# Substitutions in a minibinder against a Fur family ferric uptake regulator

The starting design was an 85-residue minibinder that lay with its second and third helices against a ferric uptake regulator (Fur family) from Thermodesulfobacteriota. All structures and binding outcomes described here were computed predictions, not measurements.

Target sequence: MDKNEIEERMHALLQACSDAGARLTPQRIEIFREVVESEEHPDAEMIYQRVRERLATVSLDTVYRTLWWLAGLGLVATVGPAKESTRFDANLTRHHHFVCVRCGLTRDFYSRDLDNLELPASVAAIGSIERTQVEVKGICHACAERQKSEVPASQGEPGQA

Starting binder sequence: QRLAERLGVRVTVEQLGPDHLLATIRVNGLVIEVESPLDRMARAFMRAVDANAHLMTEEQRKAAFVEFDLAMDEMEDLIERQRRQ

Backbone model:
Amino acid sequence: MDKNEIEERMHALLQACSDAGARLTPQRIEIFREVVESEEHPDAEMIYQRVRERLATVSLDTVYRTLWWLAGLGLVATVGPAKESTRFDANLTRHHHFVCVRCGLTRDFYSRDLDNLELPASVAAIGSIERTQVEVKGICHACAERQKSEVPASQGEPGQA
Amino acid sequence: QRLAERLGVRVTVEQLGPDHLLATIRVNGLVIEVESPLDRMARAFMRAVDANAHLMTEEQRKAAFVEFDLAMDEMEDLIERQRRQ
């Protein structure tokens, strides 16, 4: 995400706070910035550790409160159920995830075909559909190369350019 | 006015003791009570919304988090005034 996109997202935060009658504090700005600037989908603990580097007085509960408040305003999305390990996704465009089952690497990807999946009627019979998203689980290239590198000939000398 | 009013969602937070809070969600004729120490209140609220997610729409759940934040701001202001006295 480039610096102009980040500024647009910060403006969206200001507008949403104004519309909701909410206070915008330096802690809330920095928490939102961490989600927006991340290429991964951080959880509250990751965000907390990063924000503390600049704002030492922030509490973990403040980080949780802020993230769920941002989700309530529609400025971030949540991945999975509400718990301490819930991840936060600042990408509000329709997208899908690749997840490495070895290292947990998560990356966004885009597909019009997957955006337009028709769901079986049996899904609608269960309840109201709020959102769909495809998750592809696999092994990223770095993990695959690491498995190959466990063959003895490639051990011991990492410093090559 | 506020989205919560249009969706029939009300959240209040009240102090039960020096470090203890009660949050109450009123939605769809239901009353959901969340009791927690101050420094864990946001996590407790989040868990209660998740546990009762089937009783609310996504928009109602989003509105509940926004209303909770407003109520917590007011409660924190009140607690700060108490400490100065």

On binder helix 2, A42 and R43 met target D61, M46 lay among target Y64, W68, A82 and K83, and R47 paired with target E84. On helix 3, binder F65 rested on target W68, and binder V66 on target G72 and L73. Further along, the binder's acidic D69, D73, E76 and D77 faced a basic patch formed by target R23, R28 and R65.

Each candidate was made from the incumbent, the best design up to that point, and compared with it. All substitutions were in the binder.

## D39→G, A42→R, R43→A and E76→T

Binder D39 had only grazed target D61, while A42 had made a backbone hydrogen bond to it and rested against target R65. Binder R43 and E76 had formed salt bridges with target D61 and R65, respectively.

The predicted effect was strongly negative, and the candidate could not be placed reliably on the target. An arginine at position 42 may have crowded and repelled target R65 just as the salt bridges were removed, but the individual effects could not be separated.

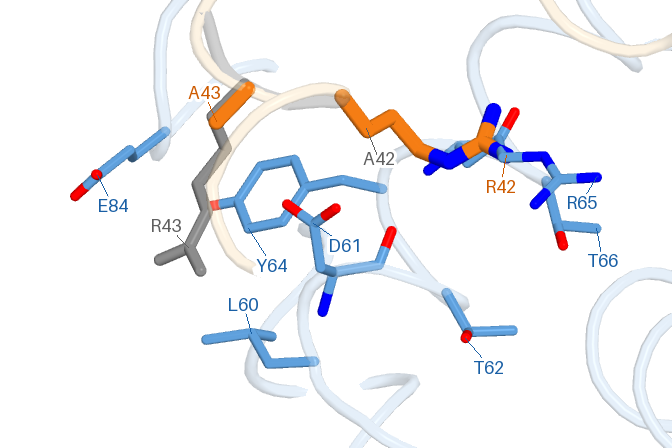
R43→A and A42→R laid onto the incumbent's pose near target D61, Y64, R65 and E84, with old side chains in gray, new ones in orange and target residues in blue. Each close-up shows one of several predicted models, with close polar atoms joined by dashes; the text goes by what most predictions agree on, which may be fewer bonds.

## M41→R, E58→P and R61→Q

Binder M41 had brushed target D61, binder E58 had sat near the like-charged target E130, and binder R61 had made no lasting contact.

The calculation strongly disfavored this candidate and gave no dependable pose. The sparse original contacts did not explain so large a loss. Proline might have disturbed helix 3, or arginine at position 41 the binder's own packing.

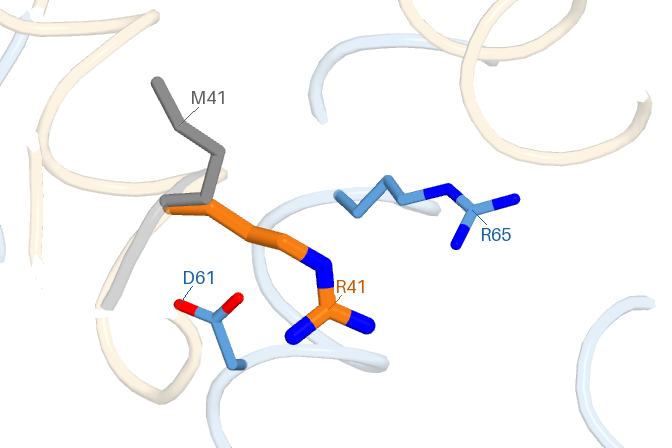
M41→R laid onto the incumbent's pose, beside target D61 and R65.

## A42→G

Binder A42, in helix 2, had hydrogen-bonded through its backbone to target D61 and nestled against target R65.

The substitution was expected to hurt. Glycine kept the hydrogen bond, which needed no side chain, but lost the contact with target R65. The alanine methyl probably filled a small space there, and glycine's flexibility may also have weakened the helix.

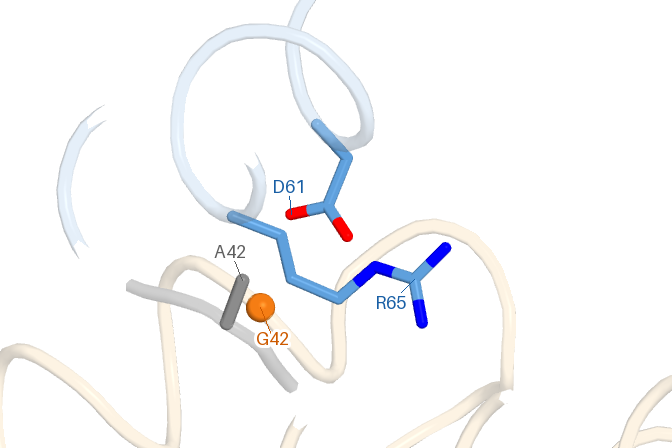
A42→G with target D61 and R65.

## R43→L

Binder R43 had formed a salt bridge with target D61 while lying against target Y64 and E84.

Its replacement had a large negative predicted effect, leaving no trustworthy pose. Leucine offered hydrophobic surface but neither the reach nor the charged guanidinium group of arginine, which suggested that the pairing with target D61 helped anchor helix 2.

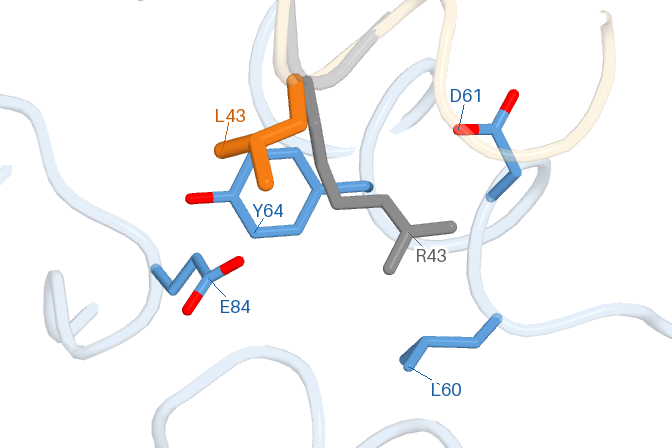
R43→L among target L60, D61, Y64 and E84.

## R47→V

One helical turn further on, binder R47 had formed a salt bridge with E84 in a target loop.

The prediction was essentially unchanged, and the incumbent stayed. V47 made no persistent contact with the target, so the salt bridge apparently contributed little. Ion pairs open to water often gain little over being separately solvated, which may have applied here.

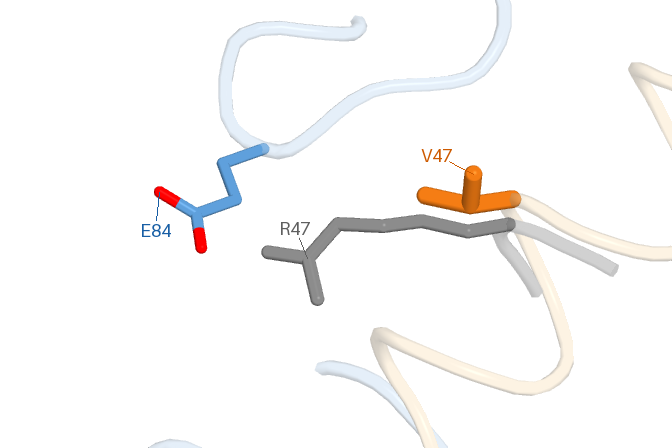
R47→V opposite target E84.

## M72→F

Binder M72, in helix 3, had leaned against target R65.

Phenylalanine was disfavored by the calculation. It touched the same arginine, so the contacts alone gave no explanation. A flexible methionine may have fitted around target R65 more easily than a rigid ring.

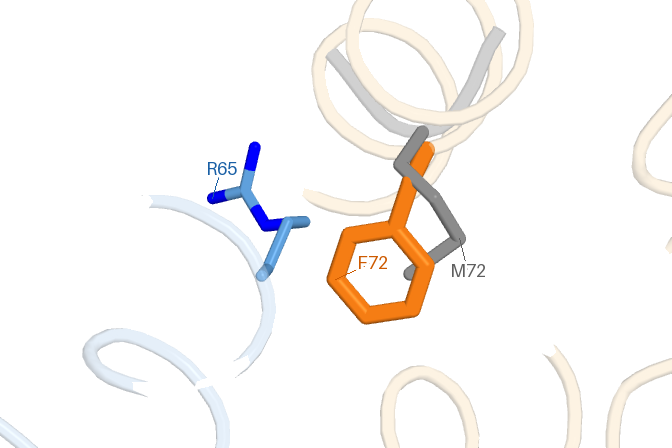
M72→F next to target R65.

## A42→S, R43→K, R47→Y and E58→D

Binder A42 and R43 had both engaged target D61. Binder R47 had paired with target E84, and binder E58 had been close to target E130.

Together these substitutions were expected to hurt badly, and no convincing pose emerged. Lysine preserved the charge at position 43 but not arginine's flat hydrogen-bonding group. A need for that group would also fit the leucine and alanine results, although the other substitutions here could have contributed.

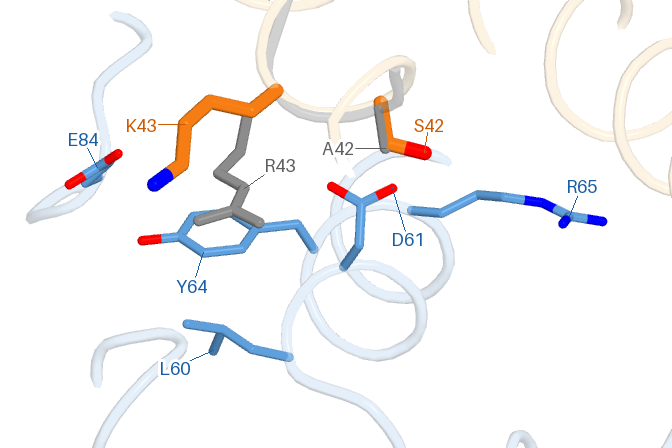
R43→K and A42→S laid onto the incumbent's pose, with target D61, Y64, R65 and E84.

## D50→N

Binder D50, in helix 2, had rested against A82 in the target loop.

The predicted effect was positive, and this candidate became the incumbent. N50 kept that contact and added a hydrogen bond to the backbone of target A82, while binder M46 lost its contact with target Y64. An amide can donate a hydrogen bond where a carboxylate cannot, and it is easier to strip of water. Either property could have suited this loop.

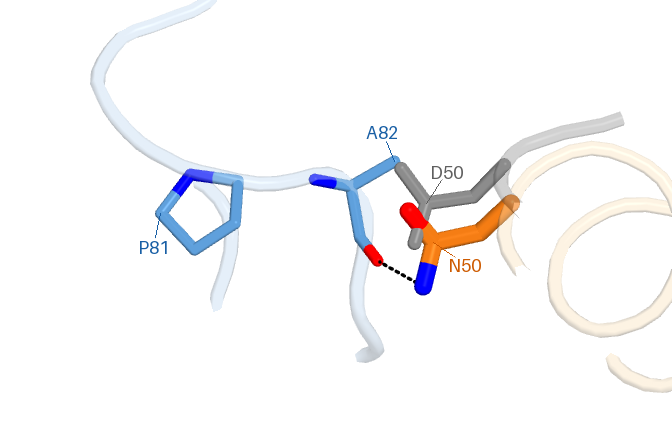
D50→N beside target P81 and A82.

## R40→S, V66→I and D73→T

Binder R40, in a loop, had skimmed target D61, and binder V66 had covered target G72 and L73. Binder D73 had formed salt bridges with target R28 and R65.

The calculation favored the combination, which was carried forward along with N50. S40 still only skimmed target D61, and I66 kept the same partners as valine. T73 exchanged the salt bridges for a hydrogen bond to target R65, and binder D69 gained a backbone hydrogen bond to that residue. Isoleucine may have filled its site better, or removing R40 may have eased repulsion from the target's basic surface, but no substitution was isolated.

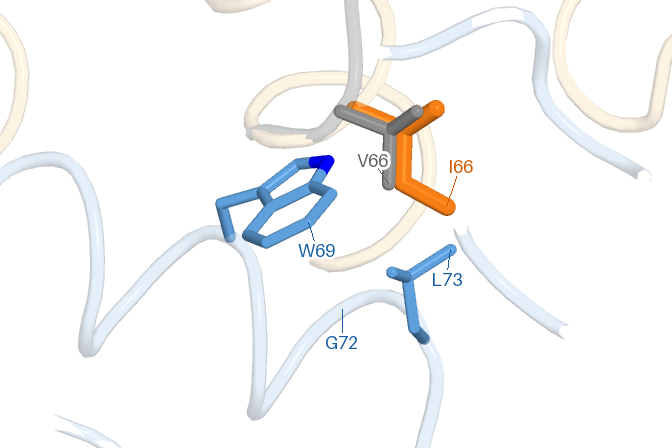
V66→I against target W69, G72 and L73.

## L38→Y, I66→V, D69→Q and E76→D

Binder L38 had lightly touched target D61, I66 had covered target G72 and L73, and E76 had paired with target R65. Binder D69 had formed salt bridges with target R28 and R65, and had both hydrogen-bonded to and rested on target W69.

This set was expected to hurt and was not kept. Q69 still lay against target R65 and W69, but without the polar bonds. Y38 remained peripheral, V66 added contact with target W69, and D76 kept its salt bridge, while the hydrogen bond from binder T73 moved from target R65 to R28. The likeliest cause was position 69, where glutamine may have been too long to align with its partners.

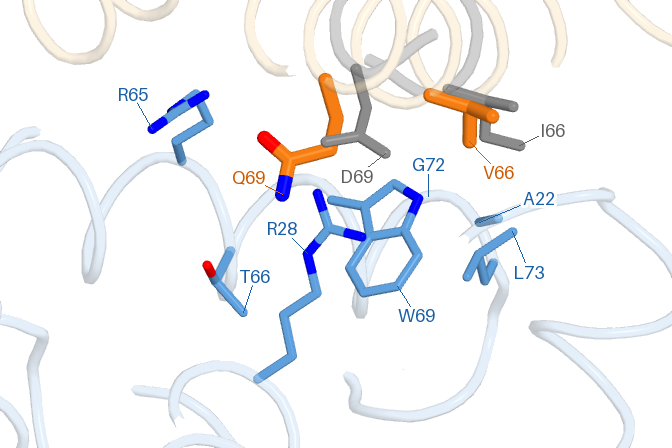
D69→Q and I66→V with target R28, R65, W69, G72 and L73.

## N50→E, K62→R, D69→G and D77→S

Binder N50 had bonded to the backbone of target A82, and binder K62 had touched target G72. Binder D69 had linked target R28, R65 and W69, while binder D77 had paired with target R23.

The predicted effect was strongly negative, and the binder shifted on the target. G69 made only glancing contacts and S77 had no regular partner. E50 bonded to the backbone of target E84 but sat near its negative charge, while R62 reached target T78, G80 and A82. Binder A42, M46 and I66 lost their respective contacts with target R65, W68 and L73. The new loop contacts apparently could not compensate for loosening helix 3 from the basic patch.

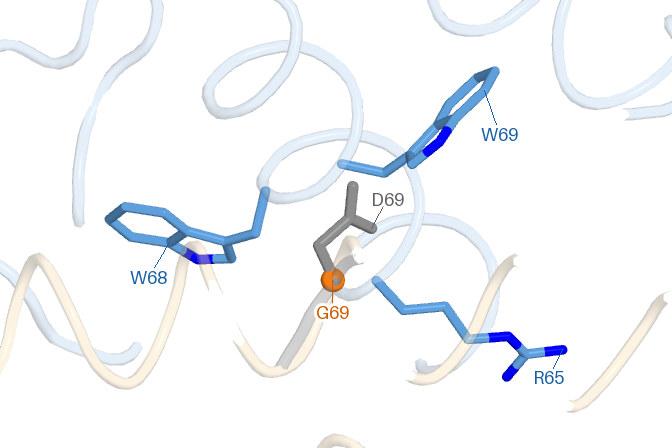
D69→G near target R65, W68 and W69, with the old binder laid onto the new pose.

## A42→V, D69→I, L70→G and E76→Q

Binder A42 had sat against target D61 and R65, and binder L70 had just reached target A20. Binder D69 and E76 had both formed salt bridges with target R65, with D69 also engaging target R28 and W69.

The candidate was heavily disfavored by the calculation, and its placement was uncertain. Isoleucine could not supply side-chain hydrogen bonds at position 69, valine may have been too bulky at 42, and glycine may have loosened helix 3. Any of these could have contributed.

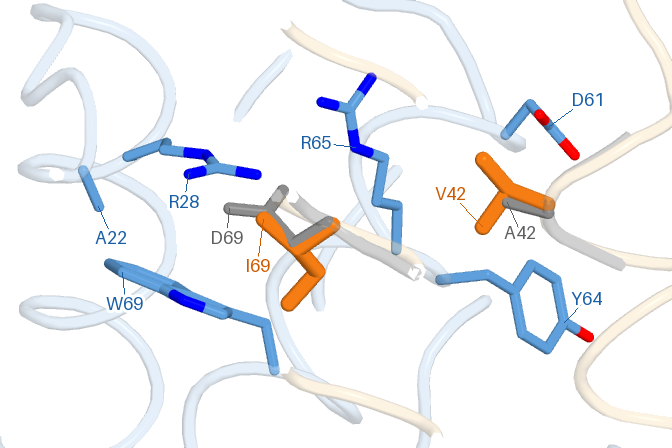
D69→I and A42→V laid onto the incumbent's pose, near target R28, D61, R65 and W69.

## L38→M, D69→Y and E76→A

Binder L38 had made marginal contact with target D61. Binder D69 had sat among target R28, R65 and W69, and binder E76 had paired with target R65.

These substitutions were expected to hurt severely, and no reliable complex was predicted. Tyrosine was probably too large for the site that aspartate had occupied, though losing the acid at position 76 may also have mattered.

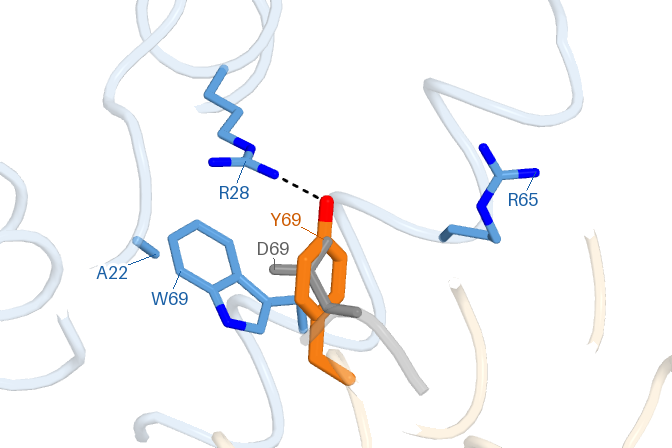
D69→Y among target A22, R28, R65 and W69.

## L30→R, L38→P, I66→V and T73→D

Binder L30, on a strand, had no consistent target contact, and binder L38 had grazed target D61. Binder I66 had lain on target G72 and L73, and binder T73 had hydrogen-bonded to target R65.

The predicted effect was about neutral, so the incumbent remained. D73 restored a salt bridge with target R65, and contacts at the other positions were unchanged. Positions 66 and 73 had thus reverted at no evident net cost. This hinted that R40→S mattered in the earlier gain, although the substitutions at 30 and 38 could have masked a loss.

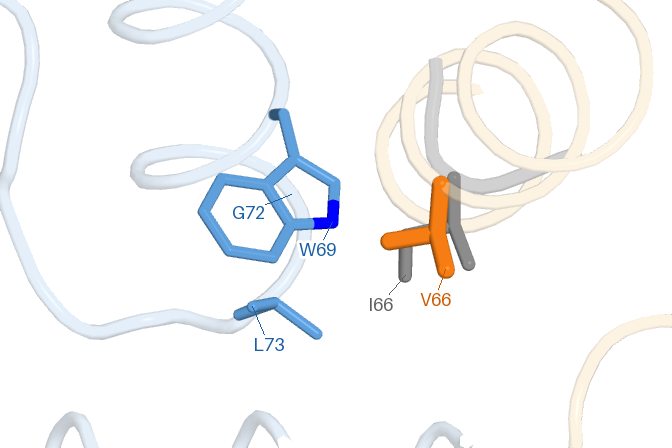
I66→V beside target W69, G72 and L73.

## D39→E, M46→L, D69→N and T73→D

Binder D39 had brushed target D61, and in the incumbent M46 had contacted target Y64, W68, K83 and E84. Binder D69 had formed salt bridges with target R28 and R65, and binder T73 had hydrogen-bonded to target R65.

The calculation favored this candidate, and it became the incumbent. E39 stayed peripheral, while L46 kept methionine's partners and added target A82. N69 hydrogen-bonded to target R28 and R65 and rested on target W69. D73 formed salt bridges with those arginines and touched target R23.

Asparagine is nearly the size of aspartate, so position 69 seemed to need a short polar side chain more than a charge, at least with an acid nearby at 73. The gain could not be assigned to any one substitution.

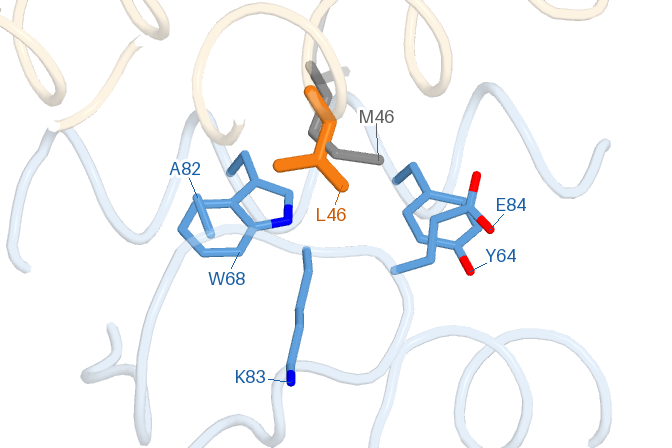
M46→L among target Y64, W68, A82, K83 and E84.

## D39→E, R40→S, M46→L, D50→N, V66→I and D69→N together

That last candidate was the best overall and was strongly favored by the calculation over the starting design. It carried these six substitutions, with position 73 back at its original aspartate, and its interface was predicted with confidence.

Final binder sequence: QRLAERLGVRVTVEQLGPDHLLATIRVNGLVIEVESPLESMARAFLRAVNANAHLMTEEQRKAAFIEFNLAMDEMEDLIERQRRQ

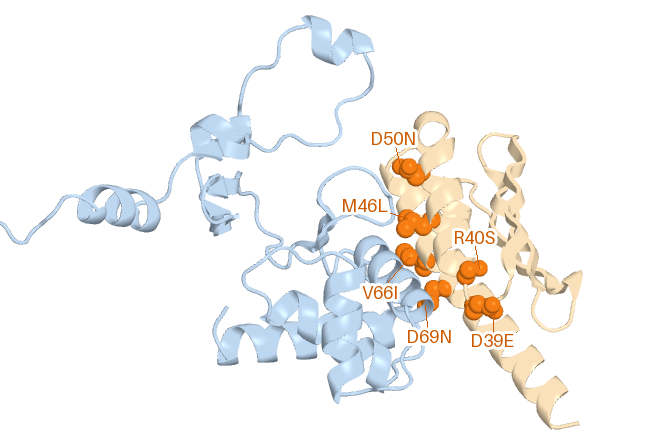
The whole final complex, with the target in pale blue, the binder in pale orange and side chains that differ from the start as orange spheres.

## What the predictions favored against this target

On binder helix 2, the predictions favored a small alanine at 42 against target D61 and R65, and arginine at 43 to pair with target D61. They also favored a hydrophobic side chain at 46 against target Y64 and W68. Asparagine was preferred to aspartate at 50, beside target A82, although its hydrogen bond was not seen in the final complex. The salt bridge from binder R47 appeared dispensable.

On helix 3, the favored arrangement placed valine or isoleucine at 66 over target G72 and L73, and methionine rather than phenylalanine at 72. Position 69 suited a short polar residue, asparagine or aspartate, with acids at 73, 76 and 77 facing the target's arginines, though none of these was tested alone. Binder F65 and F68 contacted target W68 and R65 but were never varied.

The clearest things to avoid, according to the predictions, were replacing binder R43 and removing the side chain at 42. Larger residues at 42, and glutamine, glycine, isoleucine or tyrosine at 69, appeared only in disfavored combinations and were therefore suspect as well.